The target is the transferrin-like domain of transferrin from Sarcophaga peregrina.

Target sequence: YRMCVPQKYYEDCLNLLKDPSEAGIRMECVAGRDRIDCLDKINQRKADVLASEPEDMYVAYHTKNSDYKVISEIRTQEDKDAAFRYEGIILVKKNSNIHSLKELRGAKSCHTGFGRNVGFKIPVTKLKNAHILKVSMDPELTATERELKALSEFFSESCLVGTYSPYPETDRLLKKKYPNLCALCEKPEQCNYPDKFSGYDGAIRCLDKGKGEVAFTKVQFIKKYFGMVPGVTAEGDPSEFEYLCEDGSRRPLNGPACSWAQRPWTGYISNVDAVSGDEKLHNLQHRLEKFFENGLHAENKEAASHLLINPNAVYHSKPQAVDPKEYLEKAGYKDVIERDG

Starting binder: SFRELENRAEALHNEFFALLDQLDDALSSNNPEYRKEEAKKIIEKLFDVMGQMLEIQFKMARKVDGEDQPEFLEYIFKLVKQQMAQIKQTIKEH

The predicted pose of the binder on its target:
Amino acid sequence: YRMCVPQKYYEDCLNLLKDPSEAGIRMECVAGRDRIDCLDKINQRKADVLASEPEDMYVAYHTKNSDYKVISEIRTQEDKDAAFRYEGIILVKKNSNIHSLKELRGAKSCHTGFGRNVGFKIPVTKLKNAHILKVSMDPELTATERELKALSEFFSESCLVGTYSPYPETDRLLKKKYPNLCALCEKPEQCNYPDKFSGYDGAIRCLDKGKGEVAFTKVQFIKKYFGMVPGVTAEGDPSEFEYLCEDGSRRPLNGPACSWAQRPWTGYISNVDAVSGDEKLHNLQHRLEKFFENGLHAENKEAASHLLINPNAVYHSKPQAVDPKEYLEKAGYKDVIERDG
Amino acid sequence: SFRELENRAEALHNEFFALLDQLDDALSSNNPEYRKEEAKKIIEKLFDVMGQMLEIQFKMARKVDGEDQPEFLEYIFKLVKQQMAQIKQTIKEH
Repeated sequence: YRMCVPQKYYEDCLNLLKDPSEAGIRMECVAGRDRIDCLDKINQRKADVLASEPEDMYVAYHTKNSDYKVISEIRTQEDKDAAFRYEGIILVKKNSNIHSLKELRGAKSCHTGFGRNVGFKIPVTKLKNAHILKVSMDPELTATERELKALSEFFSESCLVGTYSPYPETDRLLKKKYPNLCALCEKPEQCNYPDKFSGYDGAIRCLDKGKGEVAFTKVQFIKKYFGMVPGVTAEGDPSEFEYLCEDGSRRPLNGPACSWAQRPWTGYISNVDAVSGDEKLHNLQHRLEKFFENGLHAENKEAASHLLINPNAVYHSKPQAVDPKEYLEKAGYKDVIERDG
Repeated sequence: SFRELENRAEALHNEFFALLDQLDDALSSNNPEYRKEEAKKIIEKLFDVMGQMLEIQFKMARKVDGEDQPEFLEYIFKLVKQQMAQIKQTIKEH
């Protein structure tokens, strides 16, 4: 089997293949210009497998006459049994009158920051696709400004720190045009880093200790903030808060979370000809497992790490080959990627 | 064209934020060797994106004959300073 890697990692790949498996299962290294060129080589049958991010799987899914398959995942030791890399959640106070996604309208919102997945991209995308958030089609506005305008009209006040444009003057003008997006921040006049109400924990703090009514963050930081992880001191009282679920139900923080979006794992992608039938699929997955195990014991740890092989990484074979479309849709992540184009 | 350069600048800006999320994920690990190696790789990518952004900013300034202006150098410094502040905040969360 031929593993495609970006050119800059080709020598790293060769270093990991110095000692082929005693089982007679062999891997070869193929160089592409980048991961997109590697996808093309897989589609042309010039390569067999590529380590892919969800964004690469999105490109694969939109390639005409393609037959790509996701066959395995690179998970973490901490979350080796989790179906998803992380989960985005909605946090409210227990006594809040917010009982649905529609009732988020007019709320005081706490975000991790502009352009971040769980605090910005996921809320915008999920609310838009639920037909709750209206994003302007004004051709005079950039895609970025359309979203900022939509958020500024939807929420009464927010803390959305960060640089809204790569141009500092445009960033300044956008913050003057939509000043309510900065109103809940520690330093509304800056509306940028550093700010104690920014980031995953800062969004929670904005709700708990600031004037926020809803926070968009990820479940790992809920547990850290409220001392629900061994050895962590709580910054607030978890009994005062609940998760808001997509269906309008509430869940206490001392039980299972409900999430409205999840990021899927990094994985290996192949084509149908390489993995059609249980025998072919199993054979490639076994070779990848051996390649991964060999990389874990490599003397050149930097070379292994460039190929996503390190002591915290866990190789996970999927029981079935999965279409990239289905893989992204099962996670609810396809919409987030489509937002970026 | 100038429009193509603007579109590339926007794409790199979005990539910068995606890399910040990845940096946060790497720094959240309990494995100190993994944190060190992944953070290094992601920070290298962040600097590469910042470098590409600077190249585009100079190309755009050249198209409007502004690359020699003192205001342009101050603008570049401000851009880099804001990007560094965002990286620092992400590290501080850990």

All structures and effects on binding here are computed predictions, presumably reasonable guesses, and none has been measured.

What does S28->A do at the end of the binder's first helix? It is predicted to leave binding about the same. Neither serine nor alanine makes steady contact with the target, so the hydroxyl seems dispensable in this pose. The starting binder remains the working design.

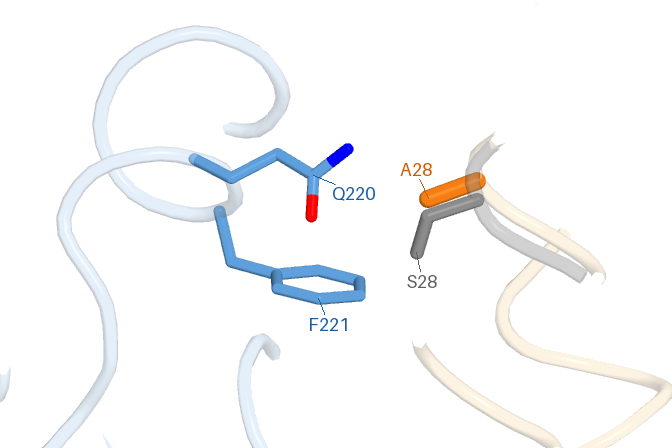
S28->A near target Q220 and F221, with the old side chain in gray, the new one in orange and target residues in blue. Here and below, any dashes link polar atoms that lie close in one sampled model; the text goes by what most predictions agree on, which may be fewer bonds.

How about phenylalanines in the first and second helices, D24->F/Y34->F? This variant is predicted to bind far worse. Binder D24 rests against target Y200 and forms a salt bridge with target K218, while binder Y34 lies against target N310 and N312. After the swaps, the binder has no reliable placement. Trading a paired charge for a bulky, oily ring is a plausible cause, though the lost tyrosine hydroxyl could also matter.

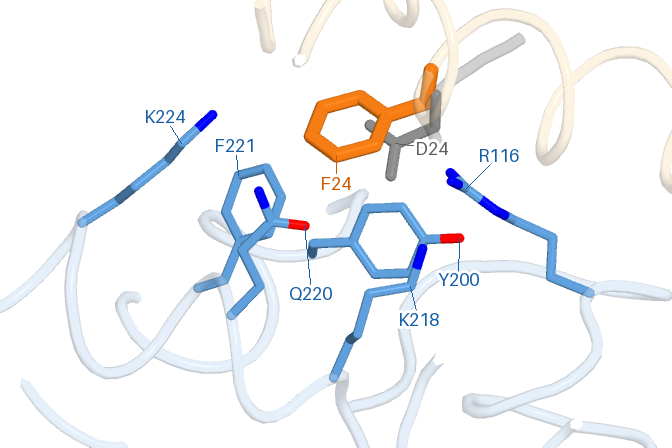
D24->F among target R116, Y200, K218 and F221.

What if two aspartates in the first helix become neutral but stay polar, with D21->N/D24->T? The result is expected to be a much weaker binder, again without a dependable pose. In the working design, D21 hydrogen-bonds to the backbone of target N117 and D24 pairs with target K218. Both variants that remove D24 lose their footing, which suggests that its carboxylate matters, although neither changes it alone.

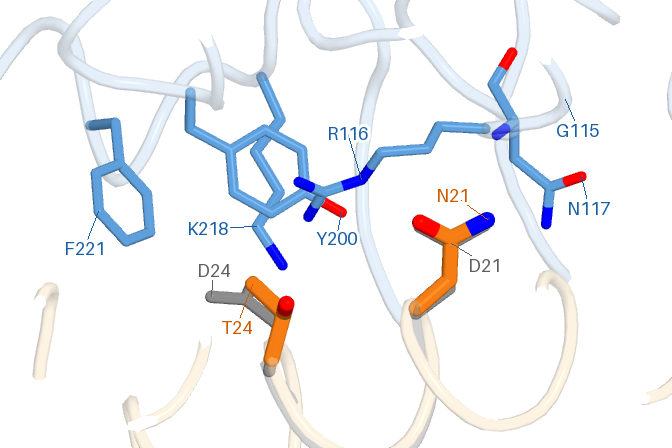
D21->N/D24->T laid onto the earlier design's pose, near target N117, Y200 and K218.

And D25->N/N30->S, in the first helix and the loop after it? Predicted affinity hardly moves. Binder N25 still touches target R85, no longer packs against Y86, and replaces the salt bridge to K218 with a hydrogen bond. Binder position 30 bonds to target E78 through its backbone, which serine does as well as asparagine. Binder D21 loses its bond to the target N117 backbone. With no net benefit, neither swap is kept.

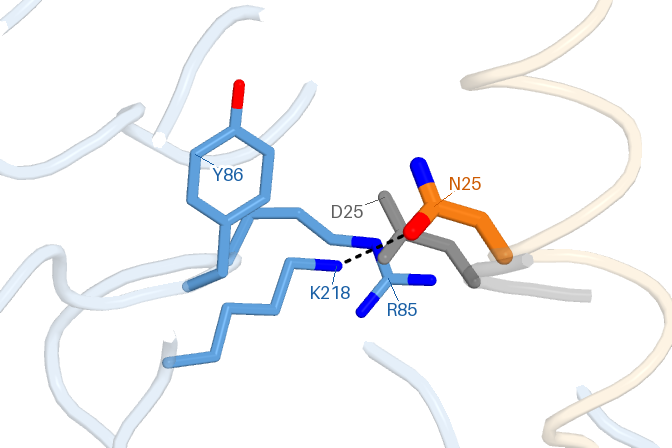
D25->N beside target R85, Y86 and K218.

Does one extra methylene, D25->E, make a difference? It is predicted to improve binding. Where aspartate paired with target K218, glutamate forms a salt bridge with R263, hydrogen-bonds to Y86 and Y333, and packs against both rings and V336. The longer reach apparently opens up a better set of partners, enough to outweigh the like charge of target E55 nearby. Elsewhere, binder E6 and A9 meet target Y167, and binder S28 bonds to target K218. This variant becomes the working design.

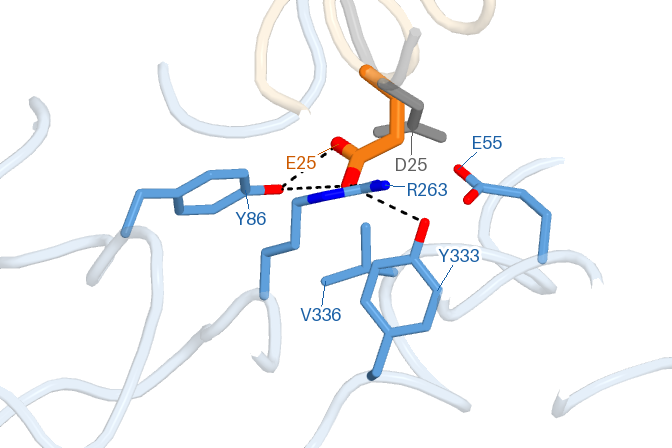
D25->E with the old binder laid onto the new pose, showing target E55, Y86, R263, Y333 and V336.

What happens with E25->D/N30->P? The pair is predicted to impair binding severely, and the pose shifts. Binder D25 returns to target K218, giving up R263 and the tyrosines. In the working design, binder N30 now bonds to target T266 and the backbone of I74, and lies against R85 and W265. Proline, which cannot donate a hydrogen bond and constrains the loop, ends up by target E78 and N312 instead. Either swap could contribute to the drop.

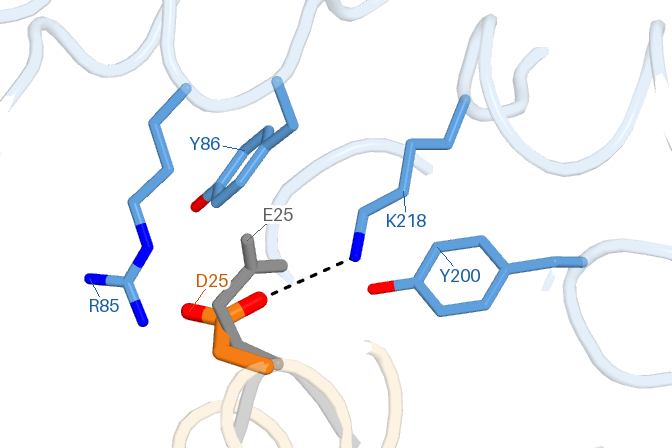
E25->D with the old binder laid onto the new pose, showing target R85, Y86, Y200 and K218.

How does the binder respond to D21->N/Y75->W, in its first and third helices? These swaps are expected to enhance affinity. Binder N21 gives up a salt bridge with target K121, but escapes the like charge of D340 and hydrogen-bonds to N117 and the backbones of G115 and N117. An amide can donate bonds as well as accept them, which suits an exposed loop. Binder Y75 touched target P168, whereas the broader tryptophan covers P166, Y167, P168 and D171 and bonds to the P166 backbone.

Both swaps enter the working design, and the credit cannot be divided. The presence of N21 here also points to D24->T as the likelier problem in the earlier pairing.

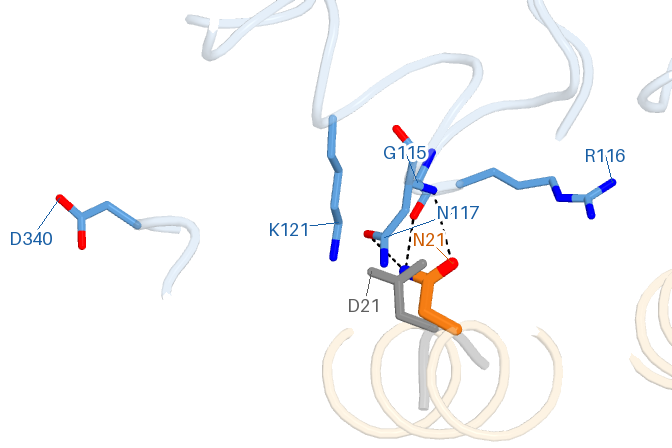
D21->N near target G115, N117, K121 and D340.

What about F72->L in the third helix? No real change in binding is predicted. Binder F72 touches target P168, and the smaller leucine makes no lasting contact. The ring may add little because binder W75 already covers that proline. The working design keeps F72.

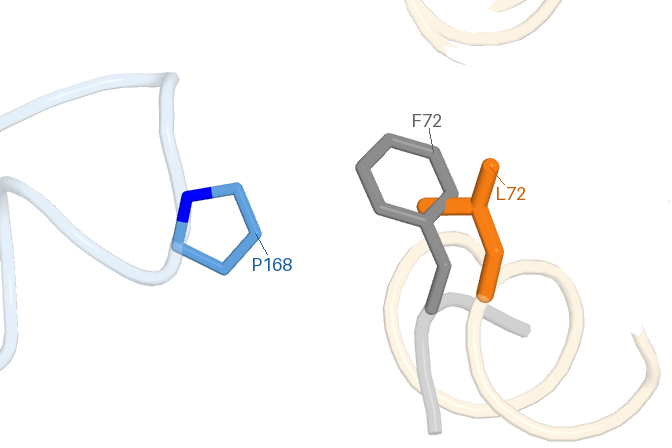
F72->L beside target P168.

Where does E6->T/S29->L lead? It is expected to give a weaker binder. In the first helix, T6 keeps the backbone bond and packing that E6 had with target Y167. In the loop, binder S29 hydrogen-bonds to target E53, while leucine can only lean against it. Binder D24 also switches its salt bridge from target R116 to K218, and binder S28 loses its bond to that lysine. Putting an oily group beside a carboxylate is a likely cost, though it is not tested alone.

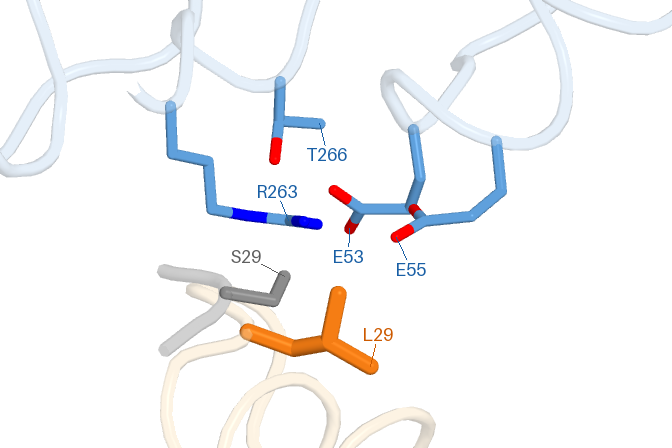
S29->L near target E53, E55, R263 and T266.

Does adding a charge to the third helix with Q86->E matter? The variant is predicted to bind about equally well. Glutamate stays against target Y193 and adds hydrogen bonds to the side chain and backbone of T163. Binder L79 gains contact with target P166, but binder E6 and A9 stop packing against target Y167. The gains and losses may cancel, and Q86 stays.

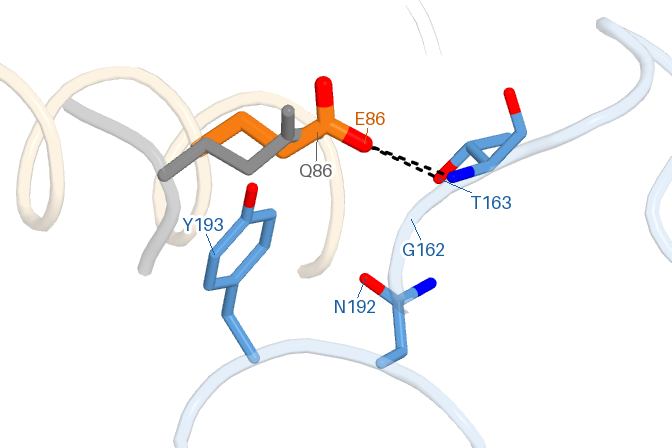
Q86->E near target T163, N192 and Y193.

What comes of shortening two glutamates with E38->S/E93->D? Affinity is expected to stay roughly level. In the second helix, S38 loses a salt bridge with target R35, while nearby binder Y34 picks up a bond to target E55. In the third, D93 keeps the salt bridge with target R116 and the packing against Y200 and F221, but loses a bond to the Y200 backbone and sits near the like charge of D201. Either acid seems able to serve R116. The working design is unchanged.

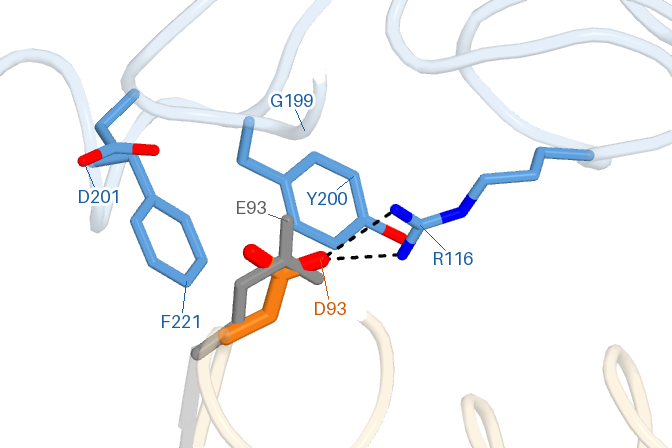
E93->D among target R116, Y200, D201 and F221.

How does N30->I/H94->Y fare, in the loop and at the binder's C-terminus? It is predicted to bind better. Isoleucine gives up asparagine's hydrogen bonds and instead nestles against target I74, T76, R85, W265 and T266, a patch with plenty of nonpolar surface for a branched side chain. Binder H94 had no stable partner, whereas tyrosine lies against target F221 and bonds to K218. Binder D24 gains a salt bridge with that lysine as S28 lets go of it. Either swap or both may be responsible, and both join the working design.

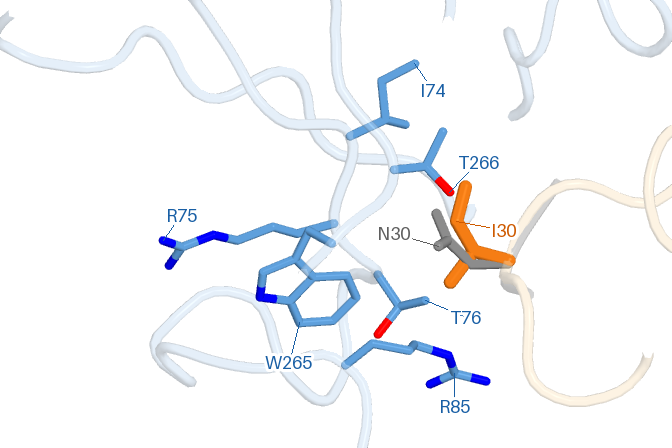
N30->I among target I74, T76, R85, W265 and T266.

What does A18->T bring to the first helix? Its predicted effect on binding is negligible. Alanine only grazes target G341, and threonine hydrogen-bonds to that residue's backbone. A bond to the very end of the modelled chain, probably mobile and exposed to water, may be worth little. A18 is retained.

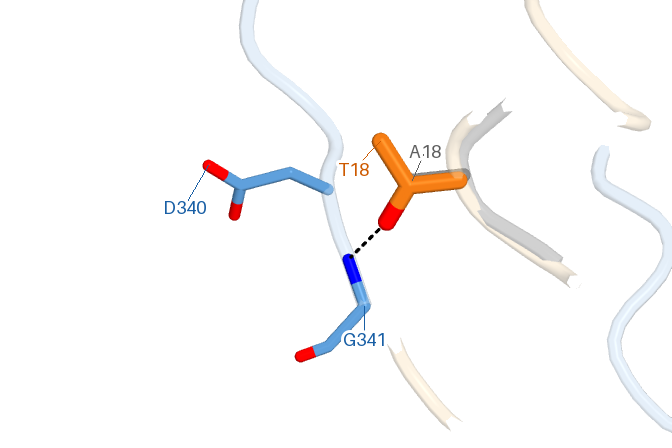
A18->T beside target D340 and G341.

And the third-helix pair E71->D/Q86->E? This combination is expected to reduce affinity. Binder E86 again bonds to target T163 and packs against Y193, and neither acid at binder position 71 holds a contact with the target. Other contacts shuffle: binder E6, A9 and F72 lose packing on target P166 to P168, while binder Q57 and L79 gain some. Q86->E alone was neutral in an earlier working design, so suspicion falls on aspartate, which favors helices less than glutamate. The contacts themselves offer no clear explanation.

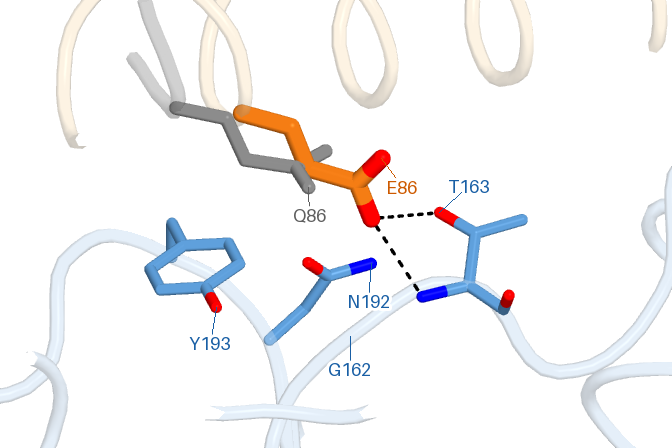
Q86->E with target G162, T163, N192 and Y193.

What if the first and second helices each gain a ring, with E25->H/M53->W? Binding is predicted to be impaired. Binder H25 keeps its bond and packing with target Y333 but loses Y86 and the salt bridge to R263. Binder W53 lies against target P166, as methionine did, and adds a bond to its backbone. Meanwhile binder I30 slips off target W265, and binder F72 off target P168. Losing the glutamate's network is a plausible cause, though the bulky tryptophan may share the blame.

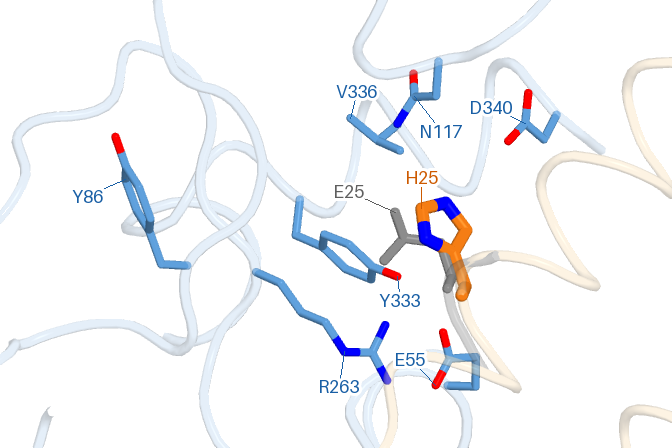
E25->H near target E55, Y86, R263 and Y333.

Does the kind of ring matter in F17->H, midway along the first helix? The variant is expected to be about as strong a binder. Histidine lies against target F114 and G115 just as phenylalanine does, suggesting that a flat ring is enough even if it is more polar. The working design keeps F17.

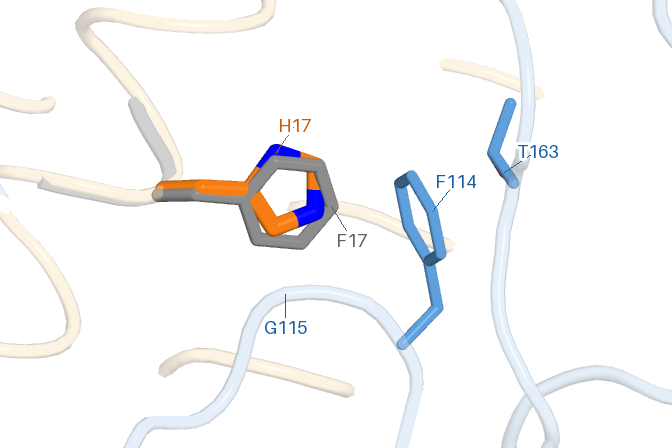
F17->H near target F114, G115 and T163.

What does S28->R do at the end of the first helix? It is predicted to bind worse. Binder S28 now bonds to target R85 through its backbone and touches Y86. Arginine keeps the backbone bond and gains a salt bridge with target E87, but brings its positive charge close to R85 and K218. Binder E25 also loses its hydrogen bonds to target Y86 and Y333. Since alanine was tolerated in the starting pose, the trouble is probably arginine's size and charge.

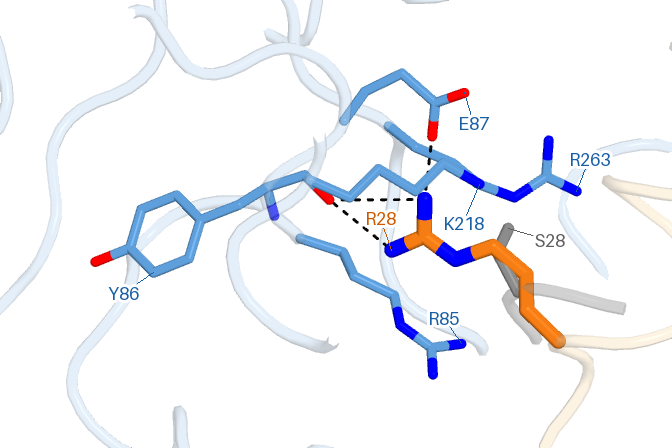
S28->R among target R85, Y86, E87 and K218.

The best design overall carries D21->N/D25->E/N30->I/Y75->W/H94->Y. It is predicted to bind far better than the starting binder, with a confidently modelled interface.

Final binder: SFRELENRAEALHNEFFALLNQLDEALSSINPEYRKEEAKKIIEKLFDVMGQMLEIQFKMARKVDGEDQPEFLEWIFKLVKQQMAQIKQTIKEY

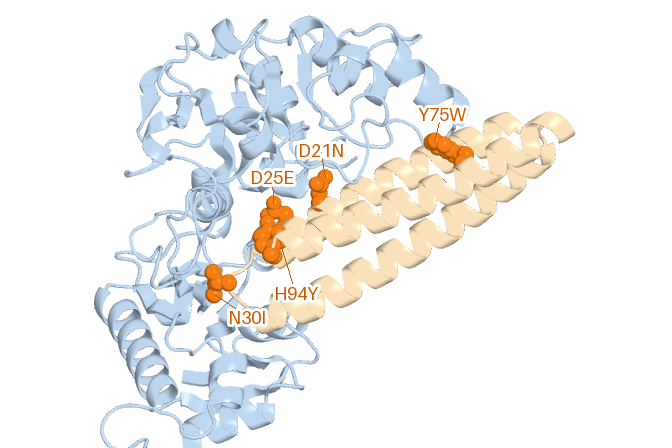
The final complex, with the target in pale blue, the binder in pale orange and side chains that differ from the start as orange spheres.

For this target, the predictions favor a first helix with well-placed polar groups. Glutamate at binder position 25, the only swap predicted to help on its own, reaches target R263, Y86 and Y333. Aspartate at 24 pairs with target R116 and K218, and asparagine at 21 suits the backbone around target G115 and N117. Position 17 accepts either ring tried, and an acid at 93 serves target R116.

Around these, the predictions favor close packing: isoleucine at binder position 30 against target I74 and W265, tryptophan at 75 across target P166 to P168, and tyrosine at 94 by target F221 and K218. Each arrived with another swap, so its individual worth is uncertain. The loop leading into position 30 appears to prefer small residues at 28 and 29, with serine at 29 bonding to target E53.

The predictions argue against arginine at binder position 28 and, less firmly because the swaps came in pairs, against removing the acid at 24, histidine at 25, leucine at 29, proline at 30 and aspartate at 71. They also give little reason to chase extra hydrogen bonds for their own sake, as those added at 18 and 86 bring no predicted gain.